# Editing a minibinder against an IS1595 family transposase

Target, an IS1595 family transposase from Atopobiaceae (possibly a single domain): MTSMSARMVAAADGGGGDLLSWVARHGDEASCEEGLMRLRFPGGWVCPRCGNRRCSPVAGRPRKRQCTRCRLQFSVTSGTPMQGSRLPLPKWFLAFRLVAGSKRGVSAAELARALGTSETTARYVVLRLRGAMSAGLGRLRPGLG

Starting binder, 74 residues: MKTEKERRESAEKEGFLLALYIFMAKGTKDLDGQRKHAKAIAREYAEKNGIEELYPYFSKGVDKAMERIKKKLQ

Folding the sequences together gives this model.
């Protein structure tokens, strides 16, 4: 982990910034992409085709990275609840904080207001997050919930 | 200004959410590794920001999230 983002958070918050902001800055798409990469690939990214450890953004292709050796392209959101969504990553991270952090849950109306989206969009986001939680809890089968 | 109690509660909540973020991104693969990964991130954060006294509370939050996940798998 580099110290640049941590220093920026510490400076802005007087040394007491929150952990989630330190891991994945929520203010812009690029920071969220880097945070997601850190969460998905704890030992660093490794190209599944050639073993190279470097990738770069693909110009004109949002959320796409390309192996610098074999040029294999991949999406930073592939395999996550955010896969295929045009909703900005900062809104996905905010939605996750609200949905996963709430003991009582968050209504679609409350989430829509927080995200600045329609209730239809908020409901879609909740369904994706809940689906990922169910699949992540052991690839749930019918009848197990 | 946050009180010491508020700082501890916030740290616990943040550790909890970090573990859930990792779980959503990785699923049920290597739950022990996920726990260790979350704790390593929290430890580095606490050390880099001079708040090592809060690490036990970050760690407690991680453990609570992992316990919730394990309960749902049963």
């Amino acid at each position: 982990m580099t110290s640049m983002s941590a220093r920026m958070v510490a400076a802005a918050d007087g040394g007491g910034g929150d952990l989630l902001s330190w891991v994945a800055r929520h203010g812009d798409e690029a920071s969220c992409e880097e945070g997601l990469m850190r969460l998905r690939f704890p030992g660093g990214w490794v190209c599944p085709r050639c073993g190279n450890r470097r990738c770069s953004p693909v110009a004109g292709r949002p959320r796409k990275r390309q192996c610098t050796r074999c040029r294999l392209q991949f999406s930073v959101t592939s395999g996550t609840p955010m896969q295929g969504s045009r909703l900005p990553l900062p809104k996905w991270f905010l939605a996750f904080r609200l949905v996963a952090g709430s003991k009582r849950g968050v209504s679609a109306a409350e989430l829509a207001r927080a995200l600045g989206t329609s209730e239809t969009t908020a409901r879609y986001v909740v369904l994706r997050l809940r689906g990922a939680m169910s699949a992540g809890l052991g690839r749930l089968r019918p009848g197990l919930g | 200004m946050k009180t010491e109690k508020e700082r501890r509660e916030s740290a616990e909540k943040e550790g909890f959410l970090l573990a859930l973020y990792i779980f959503m991104a990785k699923g049920t693969k290597d739950l022990d590794g996920q726990r260790k990964h979350a704790k390593a991130i929290a430890r580095e954060y606490a050390e880099k920001n001079g708040i090592e006294e809060l690490y036990p509370y970050f760690s407690k939050g991680v453990d609570k999230a992992m316990e919730r996940i394990k309960k749902k798998l049963q």

The site is largely helical. The binder's first helix lies on a hydrophobic surface that includes target L19, L20, L39, F93 and F96. Its second helix meets target W22 and P42, and its third reaches target L19 and L137. Every structure and outcome here comes from computation, with no laboratory measurement behind it.

## Round 1: F16D

Binder F16, in the first helix, has no consistent partner on the target. With aspartate there, the design is predicted to bind worse, so the start remains the running best. The variant cannot be placed reliably. Contacts do not explain this, though aspartate may weaken the helix.

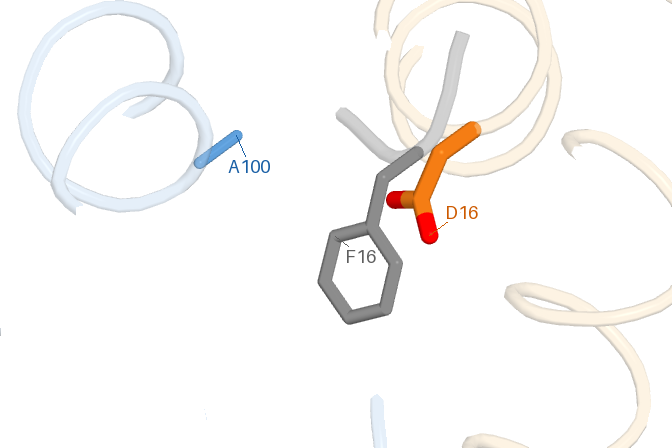
F16D near target A100, with the old side chain gray, the new one orange and the target blue. Only one of the repeated predictions is pictured each time, with dashes for its possible hydrogen bonds; some don't hold up in repeat predictions, and the text doesn't count them.

## Round 2: Y21F

Binder Y21, in the first helix, sits among target L20, L39, F93 and F96. Removing its hydroxyl is predicted to be very helpful, and Y21F becomes the running best. The ring keeps those neighbours and adds target L36, while binder L17 now reaches target F96 in place of target L20. This greasy pocket probably offers a buried hydroxyl nothing to replace its hydrogen bonds to water.

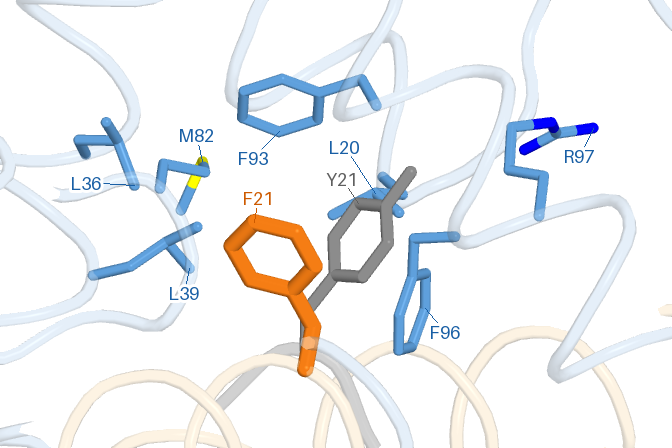
Y21F among target L20, L36, L39, F93 and F96.

## Round 3: M24R+H37Q

Binder M24, in the first helix, touches target P81, F96 and A132. Binder H37, in the second, hydrogen-bonds to the backbone of target R38 and L39 and leans on P42. The pair is predicted to be very harmful and is dropped. No dependable binding arrangement emerges. A charge on a nonpolar patch is a plausible cause, but either edit could be responsible.

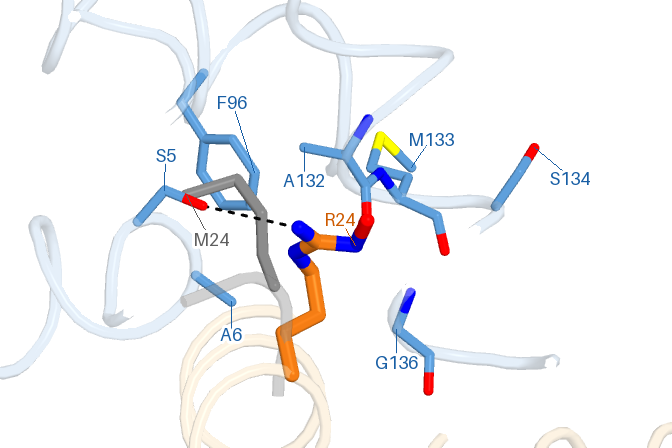
M24R with target F96, A132 and M133.

## Round 4: Y45M

Binder Y45, in the second helix, rests against target D18, L19 and W22 and hydrogen-bonds to the backbone of target G17. The methionine variant is predicted to bind far worse than the running best. M45 touches target G17, L19 and W22, but the hydrogen bond disappears and the binder shifts. A flexible chain seems a poor substitute for the flat ring.

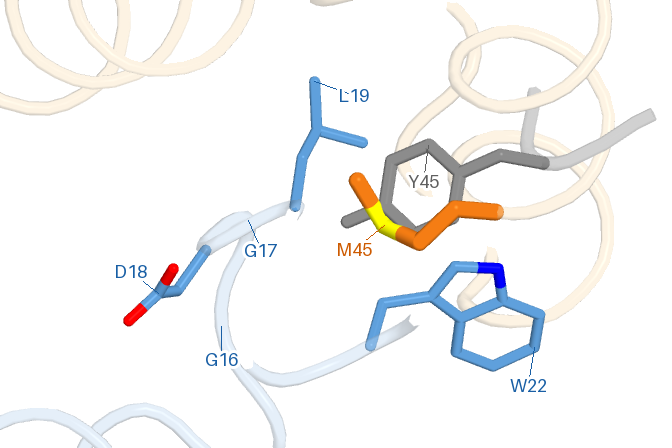
Y45M beside target G17, D18, L19 and W22.

## Round 5: L20P

Binder L20, in the first helix, contacts target F96 and M133. Proline is predicted to be very harmful and is not kept. The binder's placement becomes uncertain. Proline lacks the backbone NH needed for helical hydrogen bonding, so it probably distorts the main contact helix.

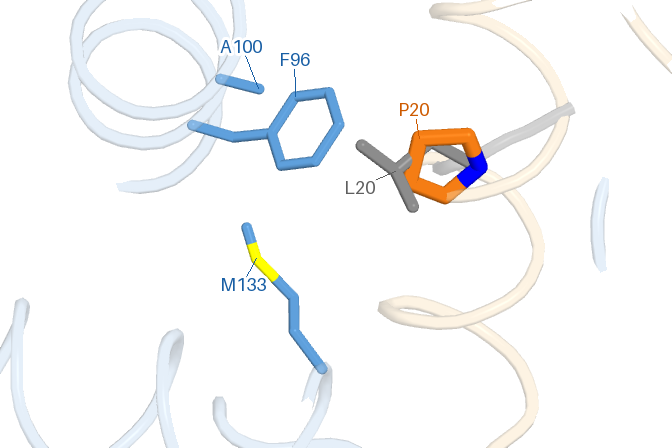
L20P with target F96, A100 and M133.

## Round 6: Y45L

Leucine replaces binder Y45, which spans target G17, D18, L19 and W22. This design is predicted to bind worse, so tyrosine stays. L45 reaches only target W22, and neighbouring binder E44 loses touch with that tryptophan. Leucine is hydrophobic but apparently too short to cover the patch.

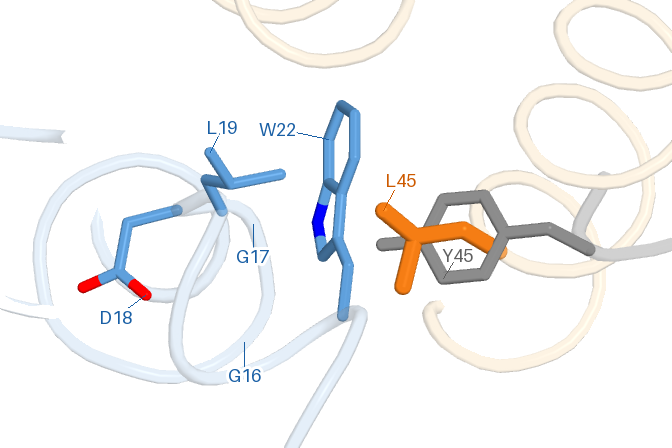
Y45L next to target G17, D18, L19 and W22.

## Round 7: L17A

Binder L17, in the first helix, lies over target F96, A100 and G101. Trimming it to alanine is predicted to be harmful, and the running best stands. A17 only grazes target F96 and A100. With such small target residues here, the binder likely has to supply the bulk.

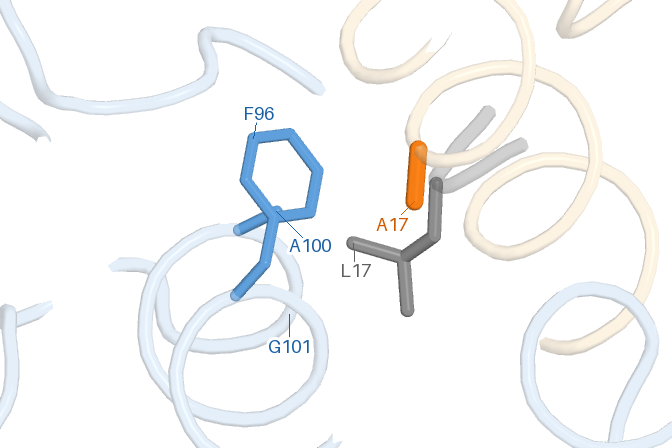
L17A opposite target F96, A100 and G101.

## Round 8: I22M+F58M

Binder I22, in the first helix, touches target L39, and binder F58, in the third, touches target L19. The edits are predicted to be harmless but bring no clear gain, so neither is carried forward. M22 still meets target L39, while M58 has no lasting contact. The backbone of binder A25 gains a hydrogen bond to target R40, and binder H37 loses its bond to target L39. These positions may be tolerant, or the changes may cancel.

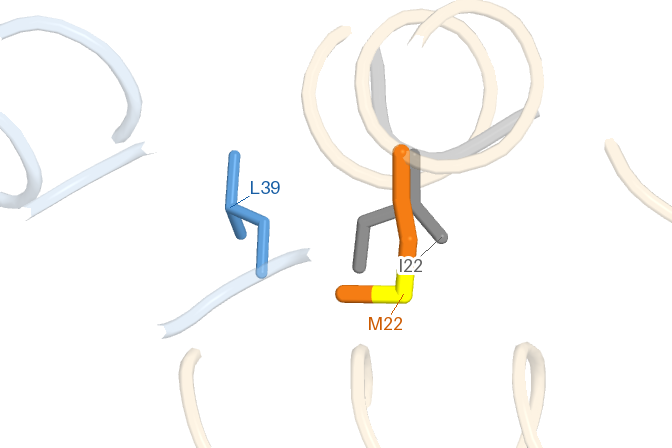
I22M beside target L39.

## Round 9: F23H+Y45T

Binder F23, in the first helix, contacts target M133, while binder Y45 covers the patch around target L19 and W22. The variant is predicted to bind worse and is set aside. H23 merely brushes target G136, T45 keeps only target L19, and the binder moves. A new salt bridge from binder E14 to target R97 apparently does not make up for the lost packing, though the two edits cannot be separated.

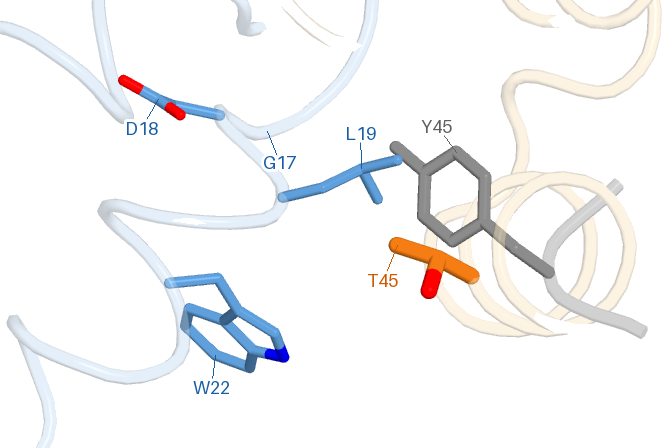
Y45T with target G17, D18, L19 and W22.

## Round 10: L17Q+Y45A

Binder L17 meets target F96, A100 and G101, and binder Y45 meets target G17, D18, L19 and W22. Changing both is predicted to be very harmful, leaving the running best unchanged. The modelled complex is too uncertain to read contacts from. A polar group at one patch and a missing ring at the other probably loosen both helices from the target.

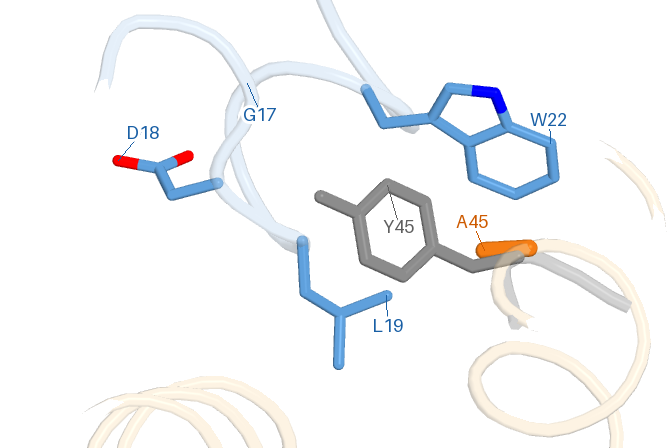
Y45A laid onto the earlier design's pose, with target G17, D18, L19 and W22.

## Round 11: F21G+H37M

Binder F21 fills the pocket of target L20, L36, L39, F93 and F96, and binder H37 bonds to the target backbone at R38 and L39. The resulting design is predicted to bind far worse and is discarded. It settles into no reliable position. Glycine would empty the pocket, and methionine's side chain cannot reproduce histidine's hydrogen bonds, so both may contribute.

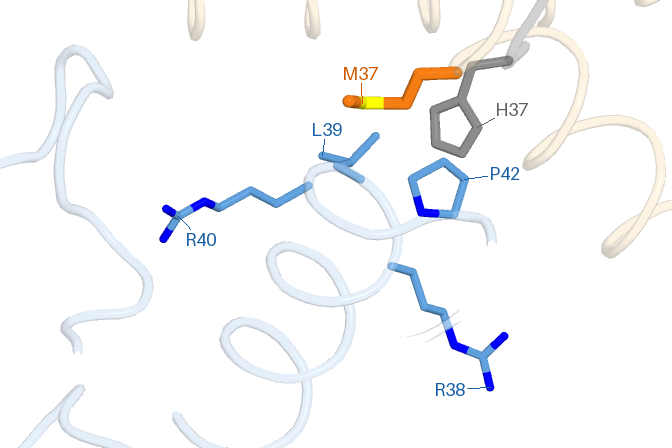
H37M near target R38, L39, R40 and P42.

## Round 12: E14N

Binder E14, in the first helix, sits against target D18 and hydrogen-bonds to the backbone of target L19. Asparagine is predicted to be helpful, and E14N joins Y21F in the running best. N14 bonds to the backbone of target G16, D18 and L19. The neutral amide likely relieves repulsion from target D18, and it can both donate and accept hydrogen bonds.

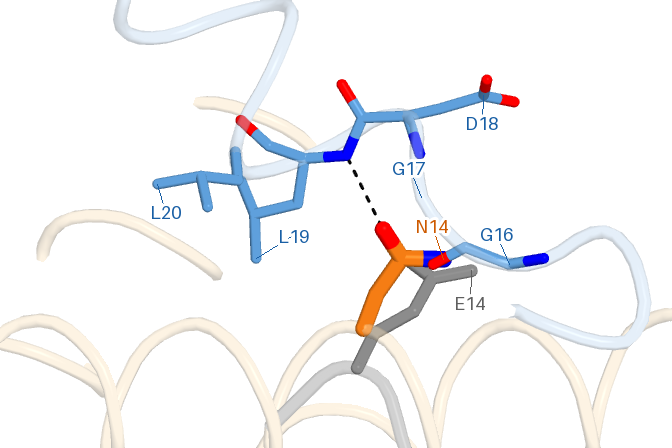
E14N alongside target G16, G17, D18, L19 and L20.

## Round 13: M24E+K72R

Binder M24 now touches target P81 and F96, and binder K72, in the third helix, skims target L137. Together the edits are predicted to be very harmful, and neither is kept. E24 lies against target A132 and M133, R72 skims target R141, and binder L17 loses target F96. A carboxylate on a nonpolar surface is the likelier cause, although it is not tested alone.

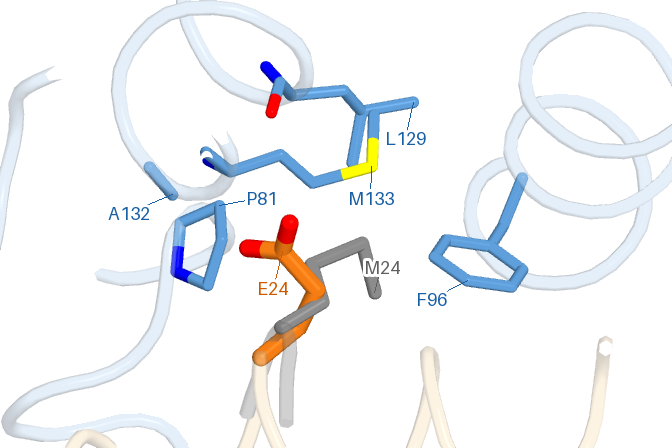
M24E among target P81, F96, L129, A132 and M133.

## Round 14: Y45L

With N14 now in place, leucine again replaces binder Y45, which contacts target D18, L19 and W22. This time the variant is predicted to bind far worse, and tyrosine stays. No trustworthy placement results. Y45 has no hydrogen bond to the target in this background, which suggests that the ring's packing matters in itself.

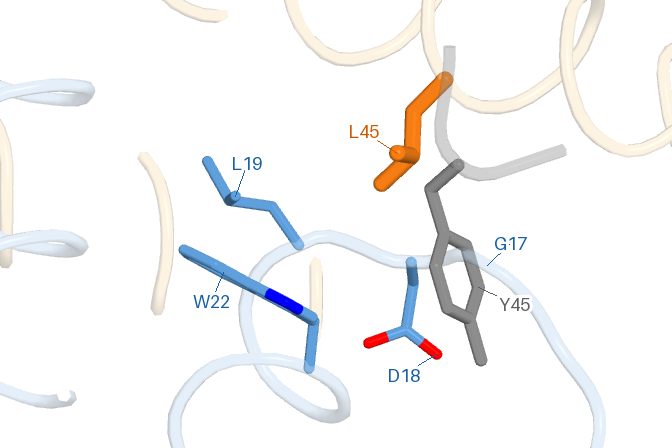
Y45L with target G17, D18, L19 and W22.

## Round 15: L20H+I22L

Binder L20 rests on target F96, and binder I22 on target L39. The combination is predicted to bind far worse than the running best. L22 preserves its contact, whereas H20 hardly reaches target F96. The more polar histidine is therefore the main suspect, though the paired edits leave this unproven.

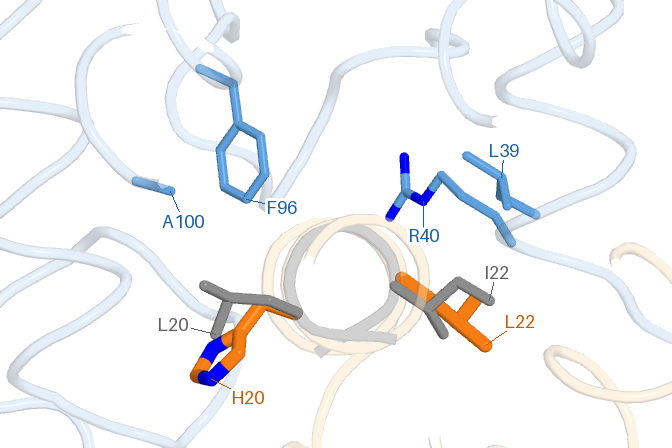
L20H+I22L with target L39, R40, F96 and A100.

## Round 16: M24V+A25I

Binder M24 contacts target P81 and F96, and its helix neighbour A25 contacts target R40. This design is predicted to bind better and becomes the running best. V24 keeps target P81 and trades F96 for A132 and M133, while I25 spreads across target L36, L39 and R40. Redistributing hydrophobic bulk probably improves the fit, with the credit belonging to the pair.

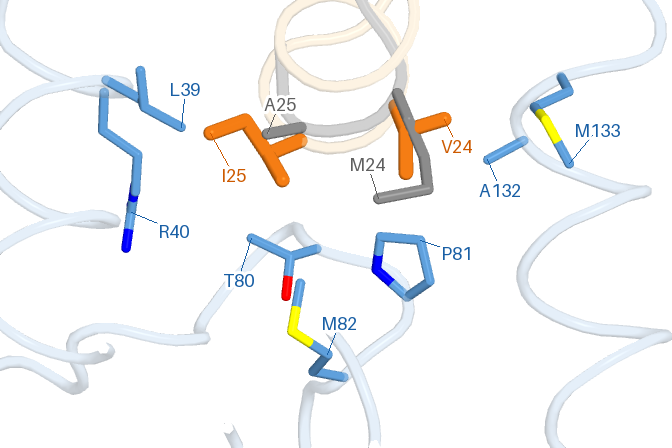
M24V+A25I with target L39, R40, P81, A132 and M133.

## The overall best design

The best design carries E14N+Y21F+M24V+A25I. It is predicted to bind far better than the start, and its interface is modelled with confidence.

Final sequence: MKTEKERRESAEKNGFLLALFIFVIKGTKDLDGQRKHAKAIAREYAEKNGIEELYPYFSKGVDKAMERIKKKLQ

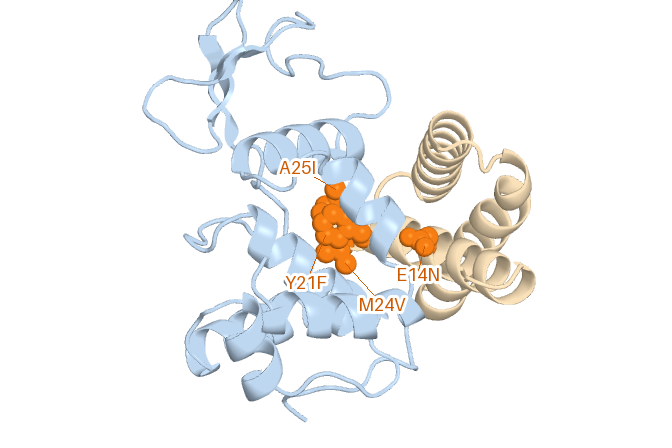
The whole final complex, with the target pale blue, the binder pale orange and side chains that differ from the start as orange spheres.

## What this target wants from a binder

The predictions favor a hydrophobic face on the binder's first helix. At its centre, phenylalanine at 21 suits the pocket of target L20, L36, L39, F93 and F96 much better than tyrosine. Leucines at 17 and 20 cover target F96, and valine at 24 with isoleucine at 25 extends the face toward target P81, M133 and L36.

Around that core, they favor neutral hydrogen bonding to the target backbone, most clearly from asparagine at 14, beside acidic target D18. Binder H37 also bonds to backbone, although it is never edited alone. Tyrosine at 45, against target L19 and W22, fares better than every replacement tried. Binder positions 22 and 58 appear more forgiving, accepting methionine together.

In the binder, the predictions argue against proline at 20, aspartate at 16, shrinking 17 and removing the ring at 45. With less certainty, since the evidence comes from paired edits, they also disfavor either charge at 24, polar side chains at 17 or 20, and glycine at 21.